The target is a helix-turn-helix transcriptional regulator from Bacillales.

Target sequence: MNGTQIEITPIEHQIIKLIANEQTNKMIAEELNYSQRSIEYHIHTICKKLEVQTRVGVVCKAFQLHILP

Starting minibinder sequence: SLELLFPKYKKQVKKAIAWARKELREKPGEAGNIFAEFGQKLKVIIKKYDPGYSSAMQQSIALSILMRIFREHMAALAANQ

In silico complex, binder last:
């Protein structure tokens, strides 16, 4: 059981899934109808929440925390 | 297909893949932790054996390998249901 207070919002969860599906920030922005700058901001927030620095780090941490199945 | 992605790292990546497959088979309840460790192993291998690739390219290669093994695992689980 992850005892941390990490809260992943629904939009952050969607972005994490799209990162795991190997989509670029541009592709994610188009998929979600956001600007690339908004996606960059969300990814930065995700990295801070998960204490990682990279897209691979996001996906690995998401597996570890069961955010991804 | 995975061999096409990383010819210079073939031996080390093959060892990491074999490790991940064995762990997933033996510890199915720990798949999340196994994939997290697998991803970290791939990052180290790719950075060590091809430091000339950009950080973005190294990340893309590692992620591609990780997700291929993940999809393989999920297909095997579905086939056993």
């Amino acid at each position: 059981m992850n005892g941390t207070q990490i809260e992943i919002t629904p939009i952050e969860h969607q972005i994490i899934k799209l990162i795991a599906n190997e989509q670029t920030n541009k592709m994610i922005a188009e998929e979600l109808n956001y600007s690339q700058r908004s996606i960059e901001y969300h990814i930065h927030t995700i990295c801070k929440k998960l204490e990682v620095q990279t897209r691979v780090g996001v996906v690995c941490k998401a597996f570890q925390l069961h955010i991804l199945p | 297909s995975l061999e096409l992605l990383f010819p210079k790292y073939k031996k080390q990546v093959k060892k990491a893949i074999a490790w991940a497959r064995k762990e997933l088979r033996e510890k199915p309840g720990e798949a999340g932790n196994i994939f997290a460790e697998f991803g970290q192993k791939l990052k180290v291998i790719i950075k060590k054996y091809d430091p000339g690739y950009s950080s973005a390219m190294q990340q893309s290669i590692a992620l591609s390998i990780l997700m291929r093994i993940f999809r393989e695992h999920m297909a095997a689980l579905a086939a056993n249901q």

All structures and binding outcomes here are computed predictions, not measurements.

Should A36V bind the target worse than the starting design, our first baseline? Yes, it is predicted to bind worse. Ala36, in the binder's second helix, rests against the target's Cys60, and with valine no reliable binding arrangement emerges. The branched side chain probably needs more room than this spot offers.

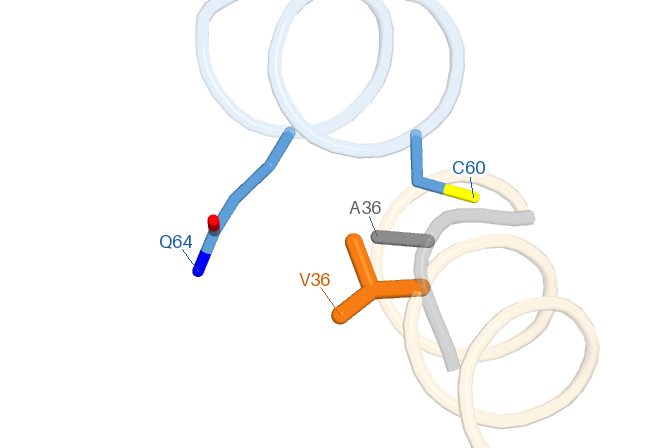
A36V near the target's Cys60 and Gln64, with the old side chain gray, the new one orange and target residues blue. Dashes in these pictures mark polar contacts in a single prediction; the text counts only contacts that most of the models share.

What does R71N do to binding? It reduces predicted binding. Arg71, in the binder's third helix, forms a salt bridge with the target's Glu22. Asparagine is shorter and uncharged, so it cannot supply that pairing, which may be why the variant has no well-defined position on the target.

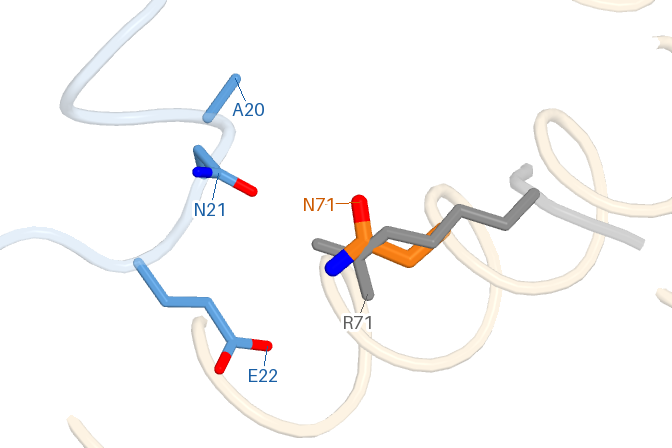
R71N beside the target's Ala20, Asn21 and Glu22.

Is R71P worth synthesizing for tighter binding? No, it is expected to bind worse. Proline also removes the charge facing the target's Glu22, and it tends to disrupt helices. Either effect could explain why the modelled complex becomes uncertain.

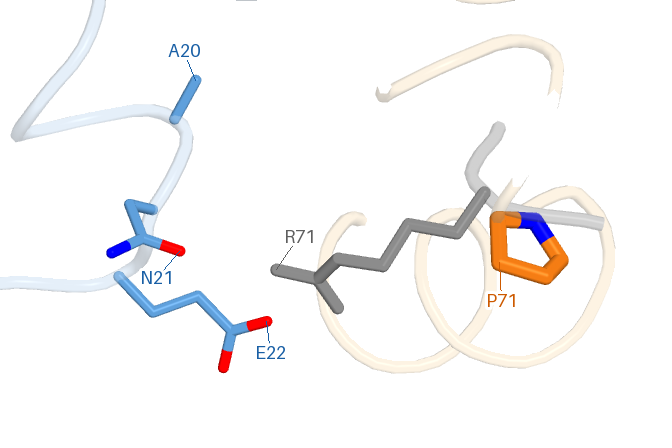
R71P laid onto the baseline's pose, near the target's Ala20, Asn21 and Glu22.

Would adopting A36Q improve the binder? No, it is a predicted setback. Glutamine replaces the methyl group touching the target's Cys60 with a long polar chain, and the binder cannot be placed with confidence. Since valine and glutamine differ in polarity but both outsize alanine, bulk is the likely problem.

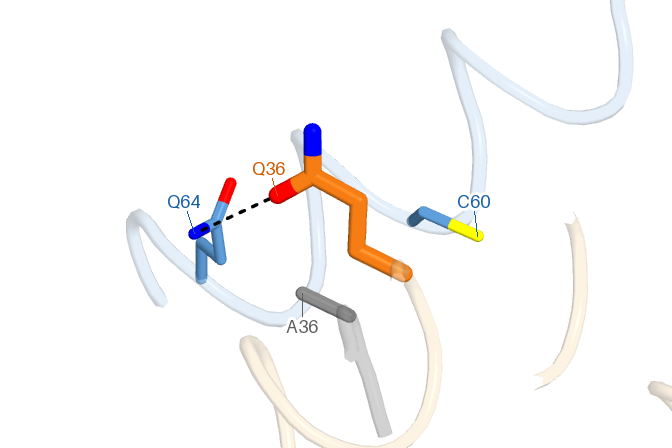
A36Q beside the target's Cys60 and Gln64.

Is R71E a neutral swap? No, it is computed to be detrimental. The salt bridge gives way to a negative charge that would presumably repel the target's Glu22, and no dependable complex results. All three replacements suggest that the binder's Arg71 matters, and it stays.

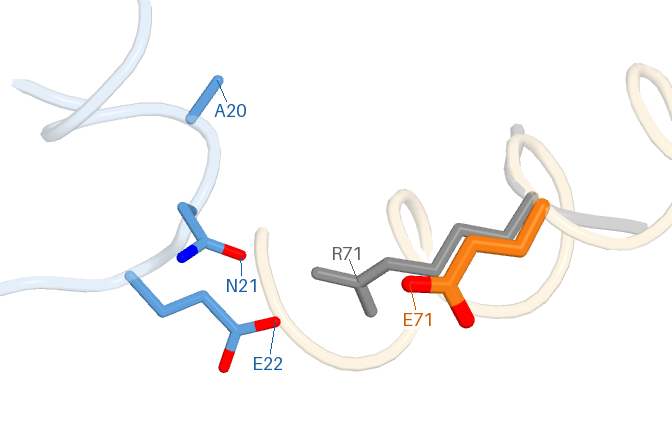
R71E laid onto the baseline's pose, near the target's Ala20, Asn21 and Glu22.

Should we expect F35I to bind worse than the baseline? No, the prediction is about the same. In the binder's second helix, isoleucine lies against the target's Phe63 as phenylalanine does, so an aromatic ring seems unnecessary here. The binder's Leu66 loses its own contact with that target residue, and the swap is not kept.

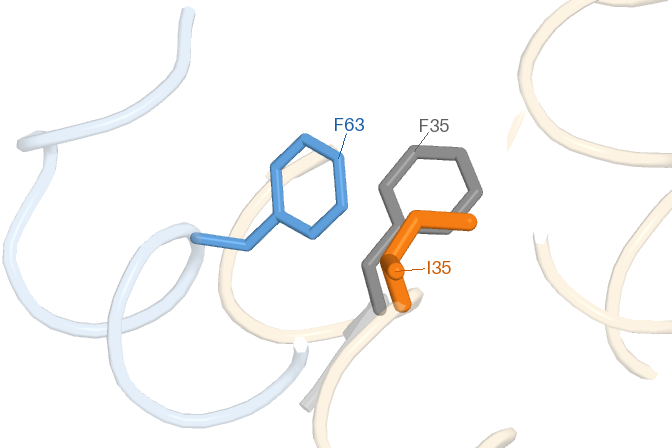
F35I beside the target's Phe63.

How does G32L affect binding? Modelled binding is reduced. Gly32, in the binder's second helix, only grazes the target's Phe63 and Gln64. Such a light touch can look like a gap to fill, but leucine leaves the binder without a convincing fit. Having no side chain may be what lets the helix approach closely.

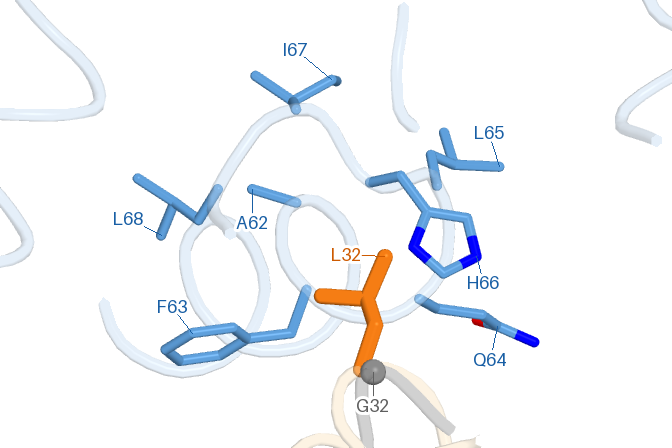
G32L laid onto the baseline's pose, near target residues including Phe63 and Gln64.

If tighter binding is the goal, is G39Y worth making? No, weaker binding is predicted. Gly39, further along the same binder helix, brushes the target's Val56 and Cys60. With tyrosine the docking is uncertain, plausibly because the large ring holds the two surfaces apart.

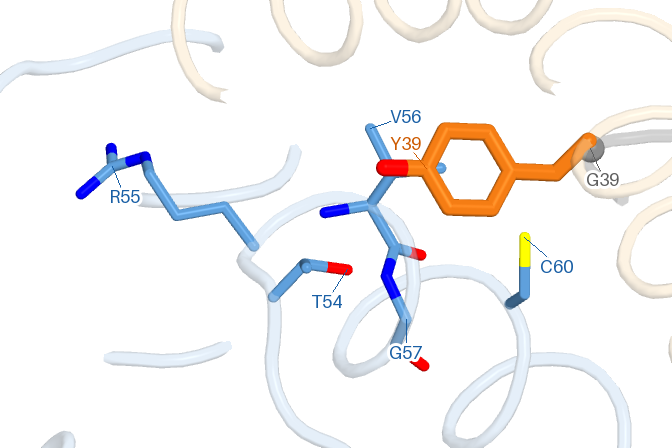
G39Y laid onto the baseline's pose, near target residues including Val56, Gly57 and Cys60.

Would L63R improve on the baseline? No, the computed result is a setback. The binder's Leu63, in the third helix, sits against the target's Glu22 and Val59. Arginine might seem a natural partner for the glutamate, yet the variant has no clear binding mode. A compact hydrophobic side chain probably suits the valine surface better.

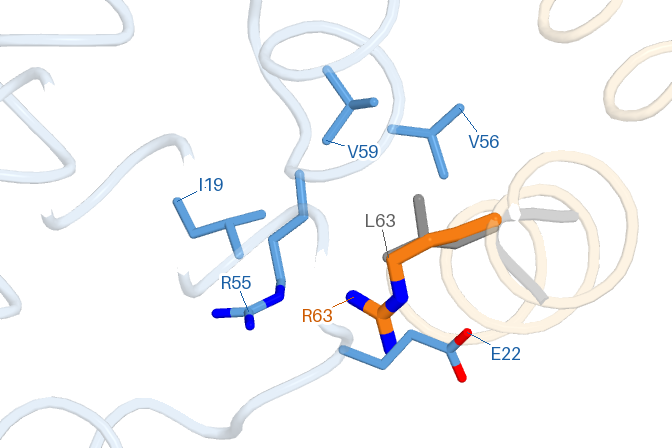
L63R laid onto the baseline's pose, near target residues including Ile19, Glu22 and Val59.

Is F70L neutral as far as binding goes? No, it is predicted to be detrimental. Phe70, in the binder's third helix, leans on the target's Phe63, whereas the leucine variant cannot be positioned reliably. Hydrophobic character alone appears insufficient here, and a flat ring may matter.

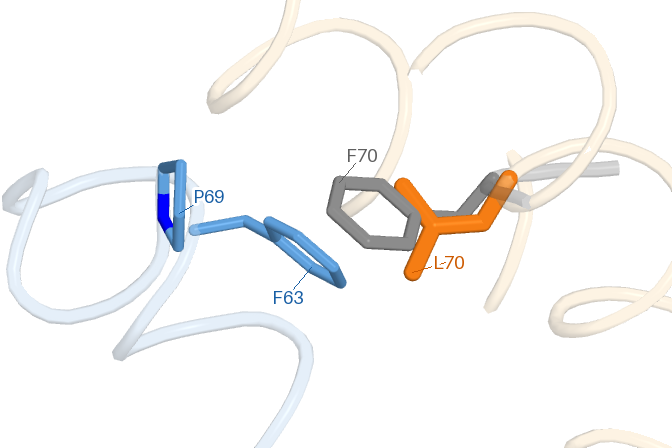
F70L laid onto the baseline's pose, near the target's Phe63 and Pro69.

Should F70H bind worse than the baseline? No, it is predicted to bind far better. Histidine keeps phenylalanine's contact with the target's Phe63 and adds a hydrogen bond to the backbone of the target's Pro69. The likely advantage is a ring that can both pack and donate a hydrogen bond. This variant becomes the baseline.

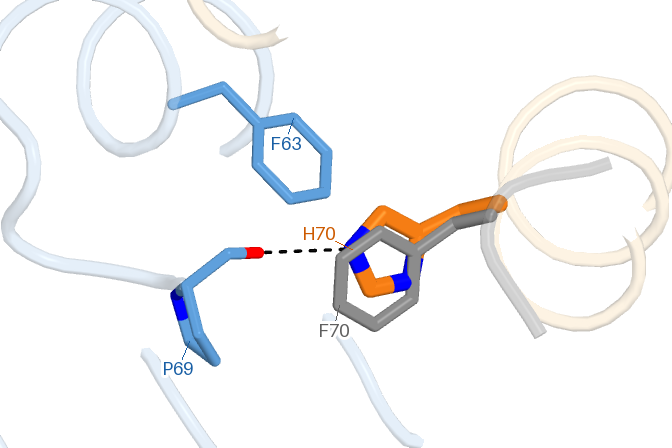
F70H beside the target's Phe63 and Pro69.

What is the consequence of A62M for binding? Predicted binding drops. Ala62, in the binder's third helix, scarcely reaches the target's Val56, while methionine presses against it. The added contact does not explain the result, though fitting a long, flexible chain here may cost more than it returns. Alanine stays.

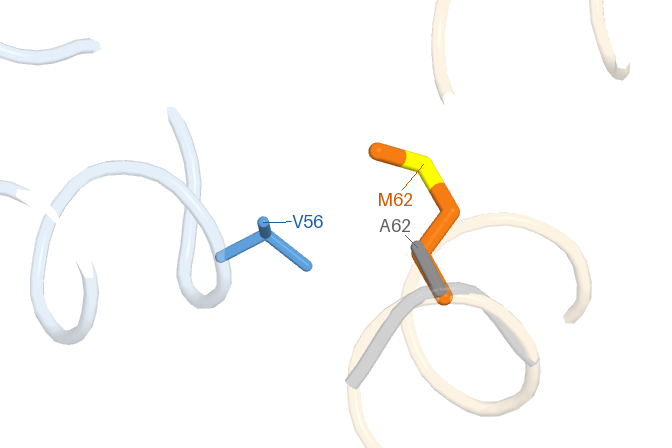
A62M beside the target's Val56.

Is A76S worth synthesizing to gain affinity? Probably not, as computed binding looks unchanged. Neither alanine nor serine makes a lasting contact with the target from this spot late in the binder's third helix, which fits the lack of effect. The baseline is unchanged by this step.

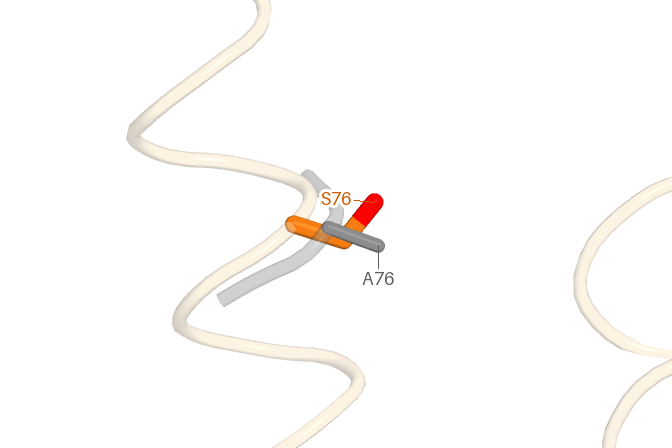
A76S, with no target residue close enough to be drawn.

Would switching to K43E improve the binder? Yes, an improvement is predicted. Lys43, in the binder's second helix, lies against the target's Val56 in the starting design, but in the current baseline it just skims the target's Thr54. Glutamate hydrogen-bonds to that threonine and packs against the valine. Its carboxylate can accept a hydrogen bond, as lysine's charged amine cannot, which may explain the gain. The binder's Ala36 also gains contact with the target's Gln64, and the binder's Gln59 gains a hydrogen bond to the backbone of the target's Arg55. K43E joins F70H in the baseline.

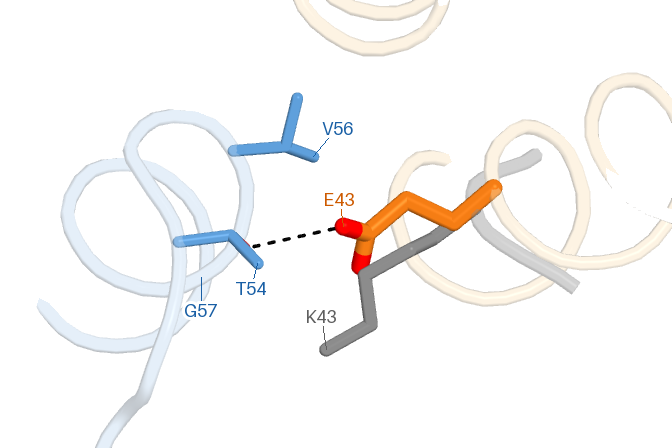
K43E beside the target's Thr54, Val56 and Gly57.

Is A62Q a neutral change? No, modelled binding is far worse. Like methionine, glutamine packs against the target's Val56, which alanine hardly touches. Meanwhile the binder's Glu43 loses its contacts with the target's Thr54 and Val56, and the binder's Gln59 loses a hydrogen bond to that valine's backbone. The larger side chain seems to crowd out more useful neighbors, so alanine is retained.

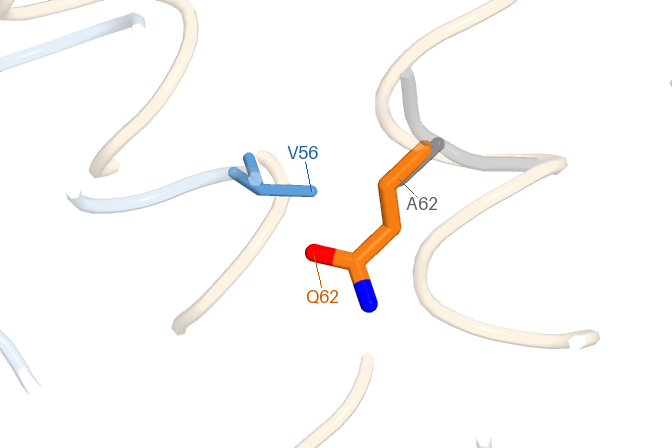
A62Q beside the target's Val56.

Should F35L weaken binding relative to the baseline? No, it is expected to bind better. Leucine and phenylalanine both meet the target's Phe63, so the contacts alone do not explain the difference. Leucine's shape may simply fit better. Isoleucine makes little difference at this binder position, although that step uses an earlier baseline. F35L is carried forward.

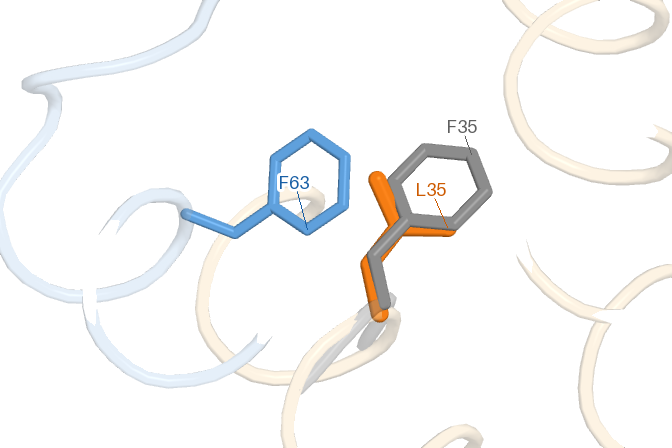
F35L beside the target's Phe63.

What does M74L mean for binding? Predicted binding is essentially unaltered. Met74, in the binder's third helix, makes only glancing contact with the target's Pro69, and leucine makes no persistent contact at all. That touch apparently contributes little, and the swap is not adopted.

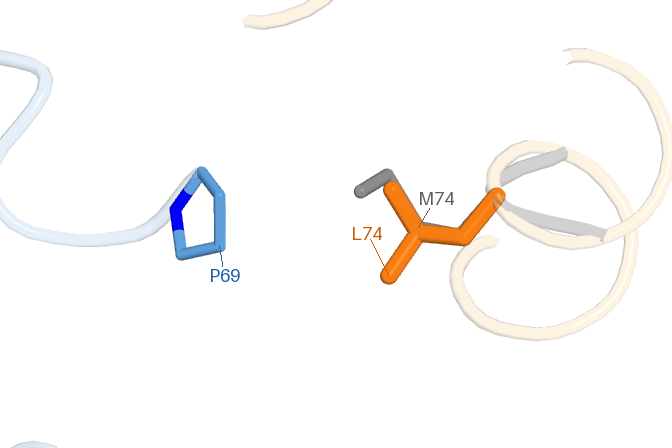
M74L near the target's Pro69.

Is H70R worth making for a tighter complex? No, it is predicted to bind worse. Like histidine, arginine contacts the target's Phe63 and hydrogen-bonds to the backbone of the target's Pro69, but the binder's Leu66 loses its contact with that phenylalanine. The same loss is tolerated with F35I, so it may not be the whole cause. A compact ring may also hold these contacts more easily than a flexible chain. The binder keeps His70.

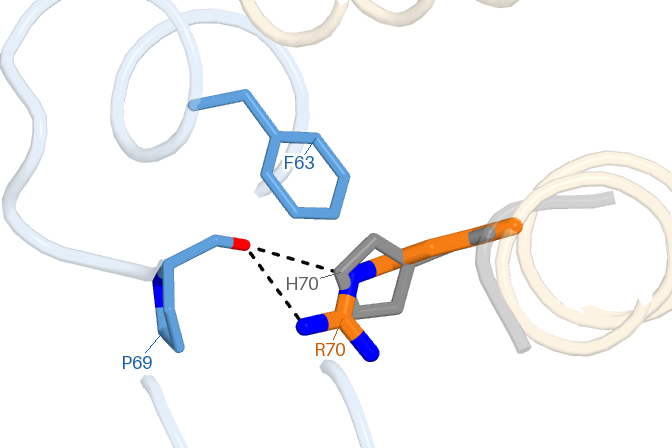
H70R beside the target's Phe63 and Pro69.

The best design overall carries F35L, K43E and F70H, and it is predicted to bind far better than the start, with a confidently modelled interface.

Final sequence: SLELLFPKYKKQVKKAIAWARKELREKPGEAGNILAEFGQKLEVIIKKYDPGYSSAMQQSIALSILMRIHREHMAALAANQ

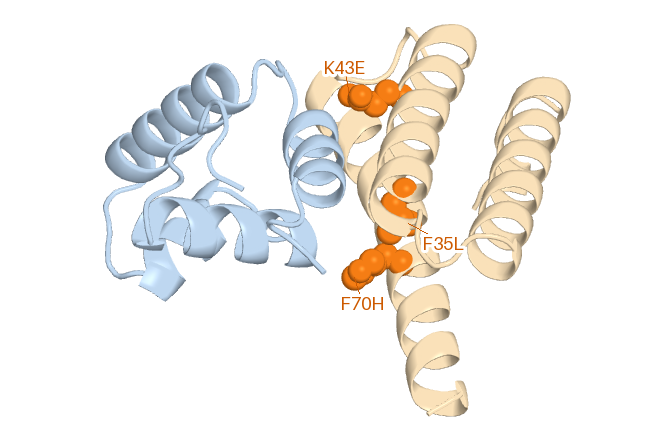
The final complex, with the target pale blue, the binder pale orange and the side chains changed by F35L, K43E and F70H as orange spheres.

Against this target, the predictions favor a binder whose second and third helices present a hydrophobic face. The binder's Leu35, Leu66, Met67 and His70 gather around the target's Phe63, with the methionine also reaching the target's Ala20. The binder's Leu63 covers the target's Ile19, Glu22 and Val59.

They also favor specific polar partners: histidine at binder position 70 for the target's Pro69 backbone, glutamate at 43 for the target's Thr54, and arginine at 71 for the target's Glu22. The binder's Gln59, never varied, adds hydrogen bonds to the target's backbone at Arg55 and Val56.

Elsewhere the predictions favor keeping the binder small, with glycine at 32 and 39 and alanine at 36 and 62. They argue against added bulk at those positions, against arginine at binder position 63, against leucine or arginine in place of the ring at 70, and against removing or reversing the positive charge at 71.